Design review of a nanobody against an Opisthorchiidae dynein light chain

The starting design is a nanobody of 121 residues, modelled against a dynein light chain from Opisthorchiidae flukes, or possibly one domain of that protein. Numbering is sequential along each chain and follows no antibody scheme.

Target: MSEQNATVKVCDMNEQKKSKVVQLAQEAVSRFNSSKEIAGYLKTKLEEAYEGNWHCIVGRDFGSKISQEEGNFIFFYIGDRAFQMYKFG

Starting design: QVQLQESGGGLEQPGGSLRLSCATSGVISSLNNIGWYRQAPGKQRELVATFIRGSSPEYADFVEGRFTISRDNAKNTVYLQMNGLRPEDTAVYYCHALKFEPSRYTAYLYWGQGTQVTVSS

Predicted starting complex, target first:
């Protein structure tokens, strides 16, 4: 139960998009164990929902520096797994 | 803590109708997402319909206009009106909610226990 909750660290998305993205991530972790499969599911679903090129990075420890289209970045944890999603390109 | 309880499932004929209800223990308008998922035997749980705060309801493509999500804020209840039922709609239907708590930086996920919908062949 608590392992499915999301701790949001950084987000410039509106509330609608944030809620949808977190919901998709919780779906992904219920379906898949590997970070790569989770990232793939999220990329597919985000591109179905919002058009454009989405990028999804899922793992336990990473640094990143990216530029996103305004209003289209989120970084959060579910358990010890970090999720970074953004739109660019 | 939000508690969700589904009701209204049952056995129906193809082309028939059912109305599912989900009673919530909290204020329904405070939830960021509330809606319905389903899981058929041997399949993964999938979205059916949901309210997302500040937007129109979202529906899965397979709904094809047959189902309508609605809510009654005074009763803290969300509904799924299911018309034109087909055998492939047979599944356990789960109420689902997401509540973001900004002071804790956490989005909380809640599920009901599910209600069985069976559409005979």
């Amino acid at each position: 139960m608590s392992e499915q909750n999301a701790t949001v660290k950084v987000c410039d998305m509106n509330e609608q998009k944030k809620s949808k993205v977190v919901q998709l991530a919780q779906e992904a972790v219920s379906r898949f164990n590997s970070s790569k499969e989770i990232a793939g599911y999220l990329k597919t679903k985000l591109e179905e929902a919002y058009e454009g090129n989405w990028h999804c990075i899922v793992g336990r420890d990473f640094g990143s520096k990216i530029s996103q289209e305004e209003g289209n970045f989120i970084f959060f944890y579910i358990g010890d797994r970090a999720f970074q999603m953004y739109k660019f390109g | 803590q939000v508690q969700l309880q589904e009701s209204g499932g049952g056995l129906e004929q193809p082309g028939g109708s059912l109305r599912l209800s989900c009673a919530t223990s909290g204020v329904i308008s405070s939830l960021n997402n509330i809606g319905w998922y389903r899981q058929a035997p041997g399949k993964q749980r999938e979205l059916v319909a949901t309210f997302i705060r500040g937007s129109s309801p979202e529906y899965a493509d397979f709904v094809e206009g047959r189902f309508t999500i609605s809510r009654d804020n005074a009763k803290n209840t969300v509904y799924l009106q299911m018309n034109g039922l087909r055998p492939e709609d047979t599944a356990v239907y789960y109420c689902h909610a997401l509540k973001f708590e900004p002071s804790r930086y956490t989005a909380y996920l809640y599920w009901g226990q599910g209600t069985q919908v069976t559409v005979s062949s």

The binder sits along a target helix spanning Glu15 to Arg31 and reaches over to the neighbouring N-terminal strand. From CDR1 and CDR2, Asn33 hydrogen-bonds to target Ser19 and Gln23, Ile52 rests on Gln16 and Lys20, and Glu58 forms a salt bridge with Lys20. Framework Tyr37 bonds to target Glu27, and Gln44 and Arg45 hold Arg31. CDR3 covers the helix with His96, Leu98 and Phe100, then pairs its backbone with target Val8 and Ala6. All structures and outcomes here come from computation, and none has been measured in an assay.

Each round mutates the template, the best design so far. Where Leu109Phe is made in CDR3, predicted affinity climbs sharply. Leucine packs against target Gln4 and Gln26, while phenylalanine also reaches Asn5, Ala6, Val22 and Ile78. The larger ring probably fills a partly hydrophobic space between the N-terminal segment and the helix. Nearby, binder His96 gains a hydrogen bond to Gln26. This variant becomes the template.

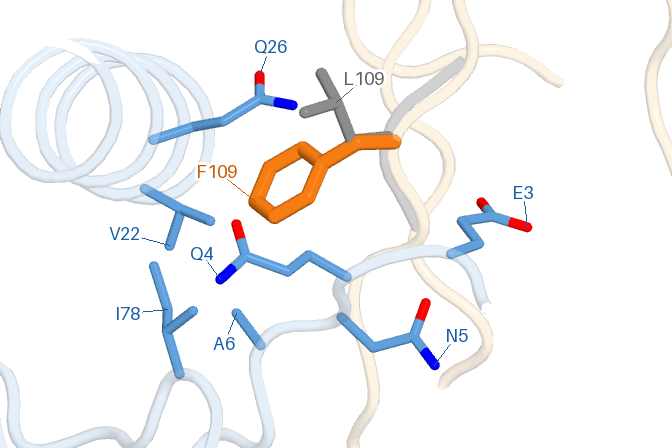
Leu109Phe beside target Gln4, Asn5, Ala6, Val22, Gln26 and Ile78, with the old side chain gray, the new one orange and target residues blue. The close-ups each come from a single predicted structure, whose polar contacts are dashed; a bond that most other predictions lack is treated as absent in the text.

In the second round, Leu98Ile with Tyr105Thr appears to boost predicted binding. Isoleucine keeps leucine's contact with target Gln23 but loses Val22. Threonine keeps the backbone bond to target Val8, which suggests that the tyrosine ring is dispensable. Binder His96 now packs on Gln26, while Asn33 and Tyr37 lose hydrogen bonds to the helix. These contacts do not clearly explain the gain, and both mutations carry forward.

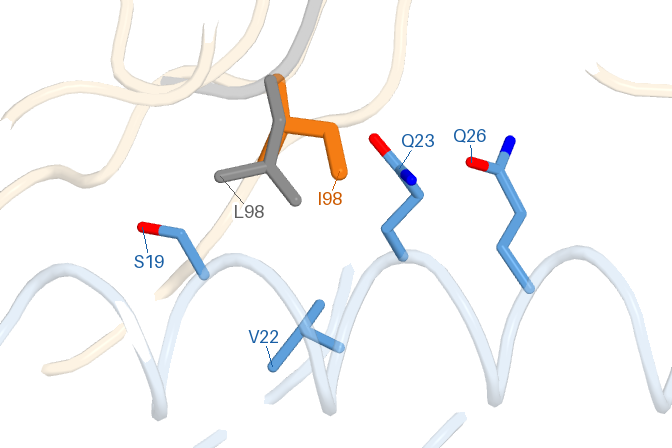
Leu98Ile with target Ser19, Val22, Gln23 and Gln26.

The Thr106His and Phe109Val variant is set against the template, and its modelled binding is far inferior. Residue 106 trades packing on target Asn5 for packing and a hydrogen bond at Thr7. Valine stays by Gln4 and Asn5 but cannot reach Ala6, Val22, Gln26 or Ile78. The lost ring is the likelier cause, though histidine is not tested alone. The template stays.

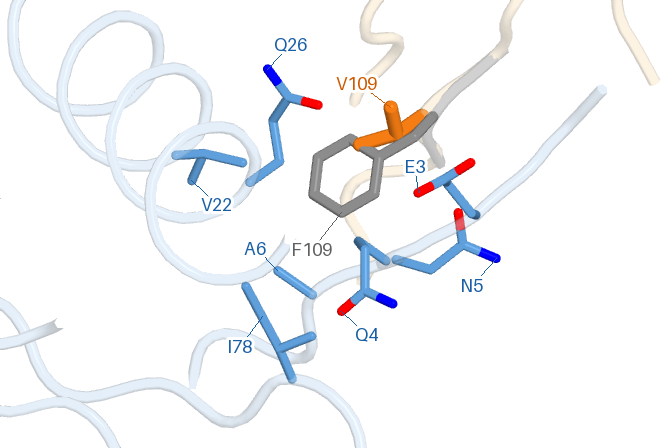
Phe109Val with target Gln4, Asn5, Ala6, Val22, Gln26 and Ile78.

With Ser55Lys and Glu58Gln in CDR2, predicted binding falls far below the template's. Lysine packs on target Gln16 as serine does, while glutamine reduces the salt bridge with Lys20 to a neutral hydrogen bond. Removing an acid and adding a base near a target lysine could both be costly. Neither is kept.

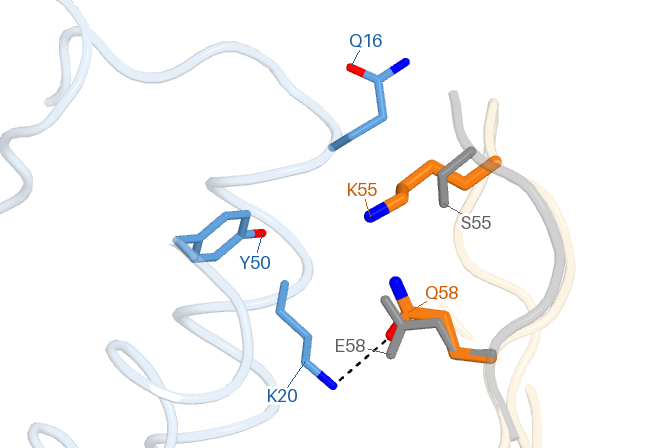
Ser55Lys and Glu58Gln with target Gln16, Lys20 and Tyr50.

Where Thr50Arg and Phe109Leu are made together, computed affinity drops steeply. The variant cannot be placed reliably, so its contacts are unknown. CDR2 Thr50 only grazes target Gln23, and arginine may crowd that spot. Returning to leucine also undoes the first round's gain, and the template is unchanged.

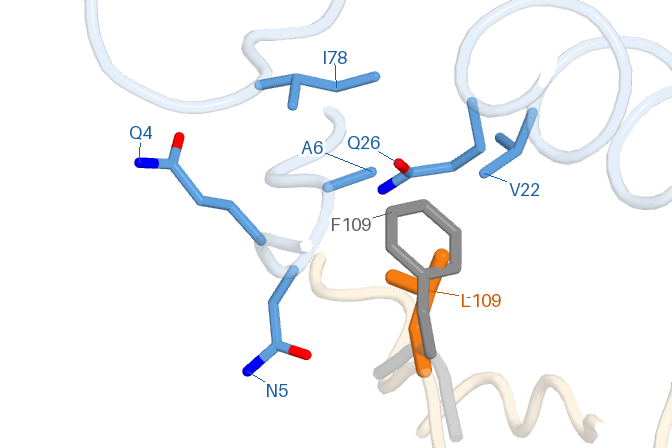
Phe109Leu with target Gln4, Asn5, Ala6, Val22, Gln26 and Ile78.

Ala107Val with Phe109Ala appears to compromise predicted binding severely. Val107 keeps the backbone bond to target Ala6 and adds packing on Ala6 and Val22. Ala109 retains only Gln4 and Asn5, and binder His96 stops packing on Gln26. Any benefit from valine seems too small to replace the ring, and both mutations are dropped.

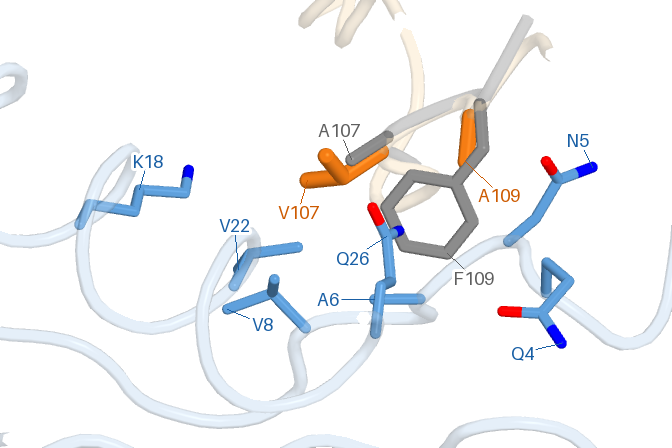
Ala107Val and Phe109Ala with target Gln4, Asn5, Ala6, Val8, Val22 and Gln26.

Set against the template, the Leu31Ile and Arg104Gly variant is predicted to bind better. CDR1 residue 31 has no lasting target contact in either form. Arg104 has none either, but glycine makes a backbone hydrogen bond to target Lys18. Its flexibility, and the removal of a positive charge near that lysine, may let CDR3 settle closer. Binder Asn33 also gains contacts with Ser19. Both mutations enter the template.

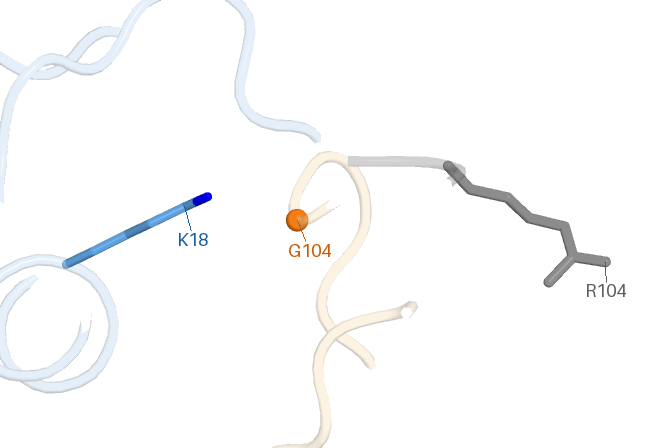
Arg104Gly beside target Lys18, with the old binder laid onto the new pose.

The Thr50Asp and Gly54Thr variant roughly parallels the template in modelled binding. Aspartate turns a glancing contact with target Gln23 into a hydrogen bond, while residue 54 loses its faint touch on Gln16. Binder Arg53 and Ser55 gain contacts with Glu15 and Gln16, but Asn33 loses hydrogen bonds to Ser19 and Gln23. The changes seem to cancel, so the template stands.

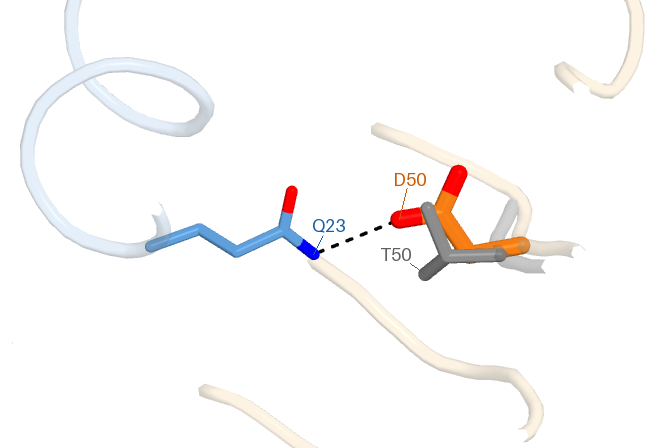
Thr50Asp beside target Gln23.

Where Asn32Arg and Phe109Ser are made, expected affinity falls a long way. Asn32 in CDR1 hardly meets target Ser19, whereas arginine packs and bonds there and forms a salt bridge with Glu15. Neighbouring Asn33 loses contacts with Ser19, however, and Ser109 packs only on Gln4 and Gln26. The new charge pair apparently cannot offset the lost hydrophobic packing, and the variant is set aside.

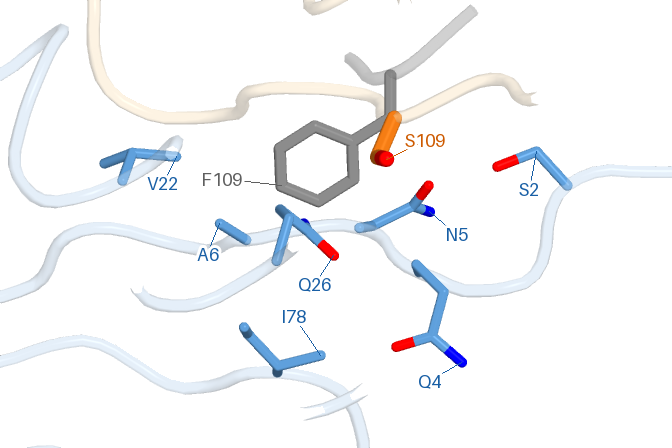
Phe109Ser with target Gln4, Asn5, Ala6, Val22, Gln26 and Ile78.

On its own, Ile98Lys appears to weaken predicted binding greatly. Isoleucine lies against target Gln23, and with lysine no dependable arrangement of the complex emerges. One plausible reason is the cost of burying a charge against the helix near Val22. The template keeps isoleucine.

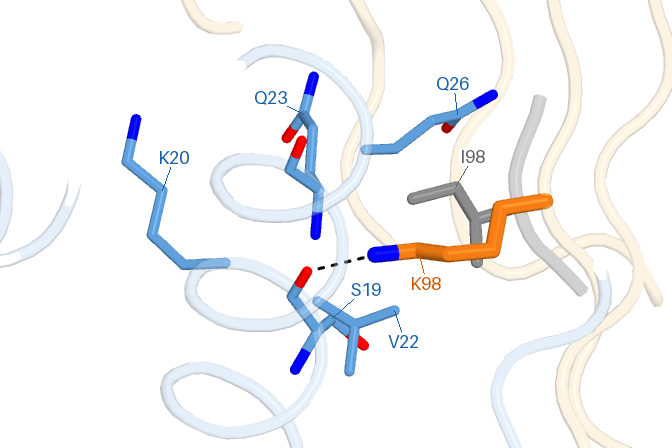
Ile98Lys with target Ser19, Lys20, Val22, Gln23 and Gln26.

Compared with the template, the Ile98Phe and Gly104Ala variant has far inferior computed binding. Phenylalanine extends the packing from target Gln23 to Ser19 and Val22, and alanine keeps the backbone bond to Lys18. Binder Asn33, however, loses its hold on Ser19. The ring may crowd it out, or alanine may strain the loop. The two effects cannot be separated, and neither mutation is retained.

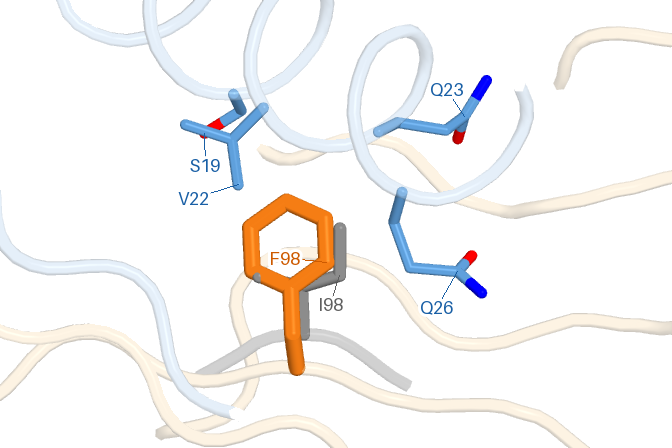
Ile98Phe with target Ser19, Val22, Gln23 and Gln26.

The Phe100Pro variant is predicted to underperform the template by a wide margin. Phenylalanine packs on target Lys18 and Ser19, while proline makes no persistent contact. Binder Asn33 also loses contacts with Ser19, and Ile52 leaves Gln16. Proline probably both uncovers this patch and constrains CDR3, so Phe100 stays.

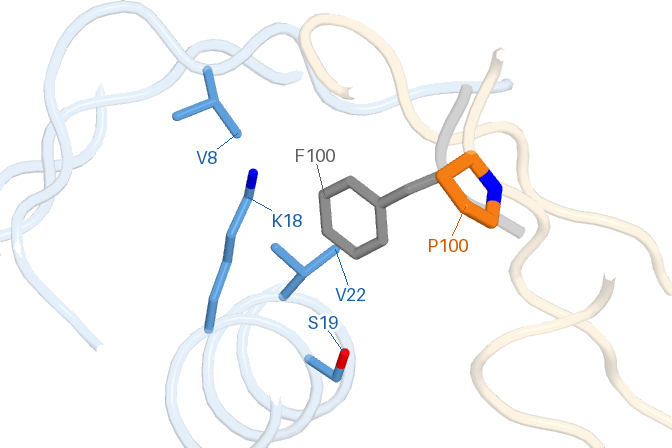
Phe100Pro with target Val8, Lys18, Ser19 and Val22.

Where Phe109Asn is made alone, predicted affinity drops heavily. Asparagine packs only on target Gln26, giving up the N-terminal segment, Val22 and Ile78. Binder His96 loses Gln26 too, and Thr106 loses Asn5. This isolated change supports the view that the ring steadies the surrounding interface, and the template retains it.

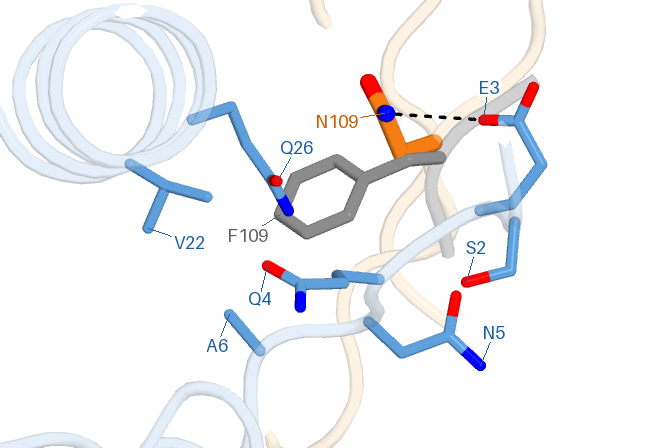
Phe109Asn with target Ser2, Glu3, Gln4, Asn5, Ala6, Val22 and Gln26.

Ile98Leu with Glu101Asp appears to improve modelled binding. Leucine spreads from target Gln23 onto Ser19 and Val22 without costing Asn33 its bonds. Residue 101 has no stable contact as either acid. Binder Tyr37 and His96 gain contacts with Gln23 and Phe100 reaches Val8, while Phe109 loses Ile78 and a backbone bond to Gln4. The pair becomes the template. Since the opposite swap at 98 also accompanies a gain in the second round, neither leucine nor isoleucine is established as superior.

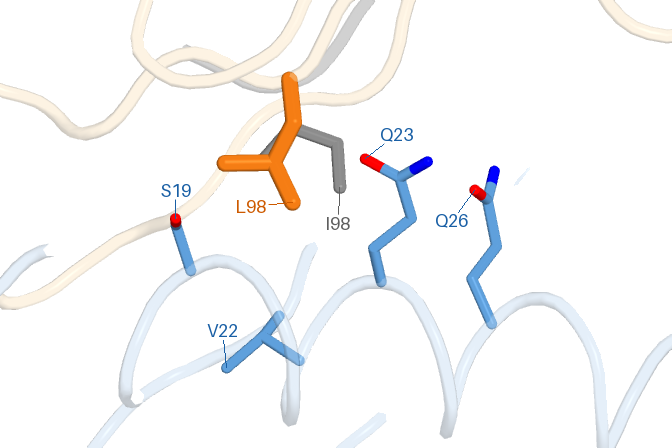
Ile98Leu with target Ser19, Val22, Gln23 and Gln26.

The Thr105Glu variant is set against the template, and its predicted binding is about the same. Glutamate keeps the backbone bond to target Val8 and adds packing on Thr7. Tyrosine, threonine and glutamate all make that bond, so the main chain seems to matter most here. Threonine remains.

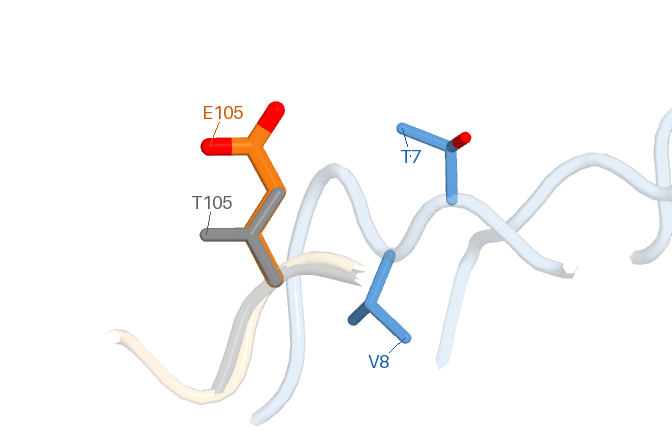
Thr105Glu with target Thr7 and Val8.

With Gly104Arg and Thr105Glu together, computed binding underperforms the template. Glu105 still pairs with target Val8, but arginine loses glycine's backbone bond to Lys18 and makes no steady contact of its own. Because Thr105Glu alone is about neutral, the loss points to position 104, consistent with the seventh round. The pair is not adopted.

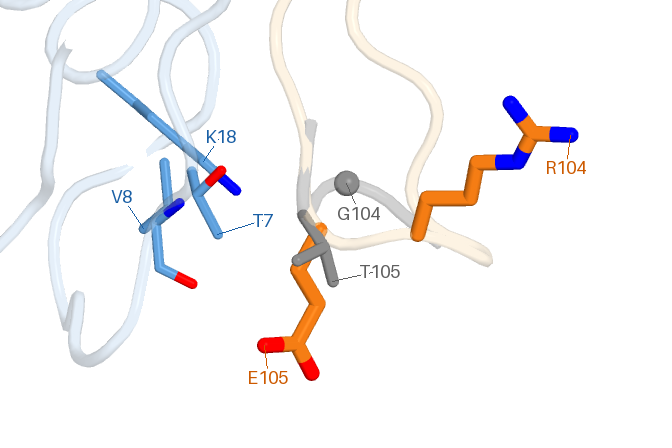
Gly104Arg and Thr105Glu with target Thr7, Val8 and Lys18.

The best design overall comes from the fourteenth round. It carries Leu31Ile, Glu101Asp, Arg104Gly, Tyr105Thr and Leu109Phe, with position 98 back at leucine. Its interface is modelled with confidence, and it is predicted to bind far better than the start.

Final design: QVQLQESGGGLEQPGGSLRLSCATSGVISSINNIGWYRQAPGKQRELVATFIRGSSPEYADFVEGRFTISRDNAKNTVYLQMNGLRPEDTAVYYCHALKFDPSGTTAYFYWGQGTQVTVSS

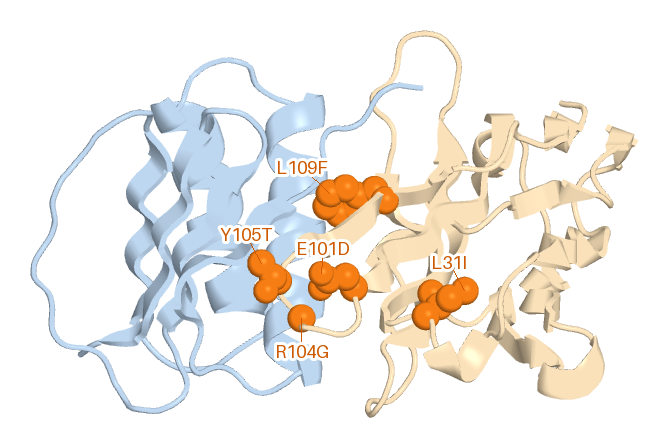
The final complex, with the target pale blue, the binder pale orange and side chains that differ from the start as orange spheres.

For this target, the predictions favor a binder that covers the helix and pairs with the adjacent strand. The clearest preference is phenylalanine at binder position 109, among target Gln4, Asn5, Ala6, Val22 and Gln26. They also favor leucine or isoleucine at 98 against Gln23, phenylalanine at 100 over Lys18 and Ser19, and glycine at 104 beside Lys18. Positions 105 and 107 supply backbone bonds to Val8 and Ala6, with room to vary the side chain at 105. The best model keeps polar contacts from Asn33, Tyr37, Gln44 and His96 along the helix, and the salt bridge from Glu58 to target Lys20.

The predictions argue against smaller or polar residues at 109, lysine at 98, proline at 100 and arginine at 104. Phenylalanine at 98, alanine at 104, arginine at 50, lysine at 55 and glutamine at 58 deserve caution, though each is seen only in a pair. No added contact elsewhere is predicted to make up for losing the ring at 109.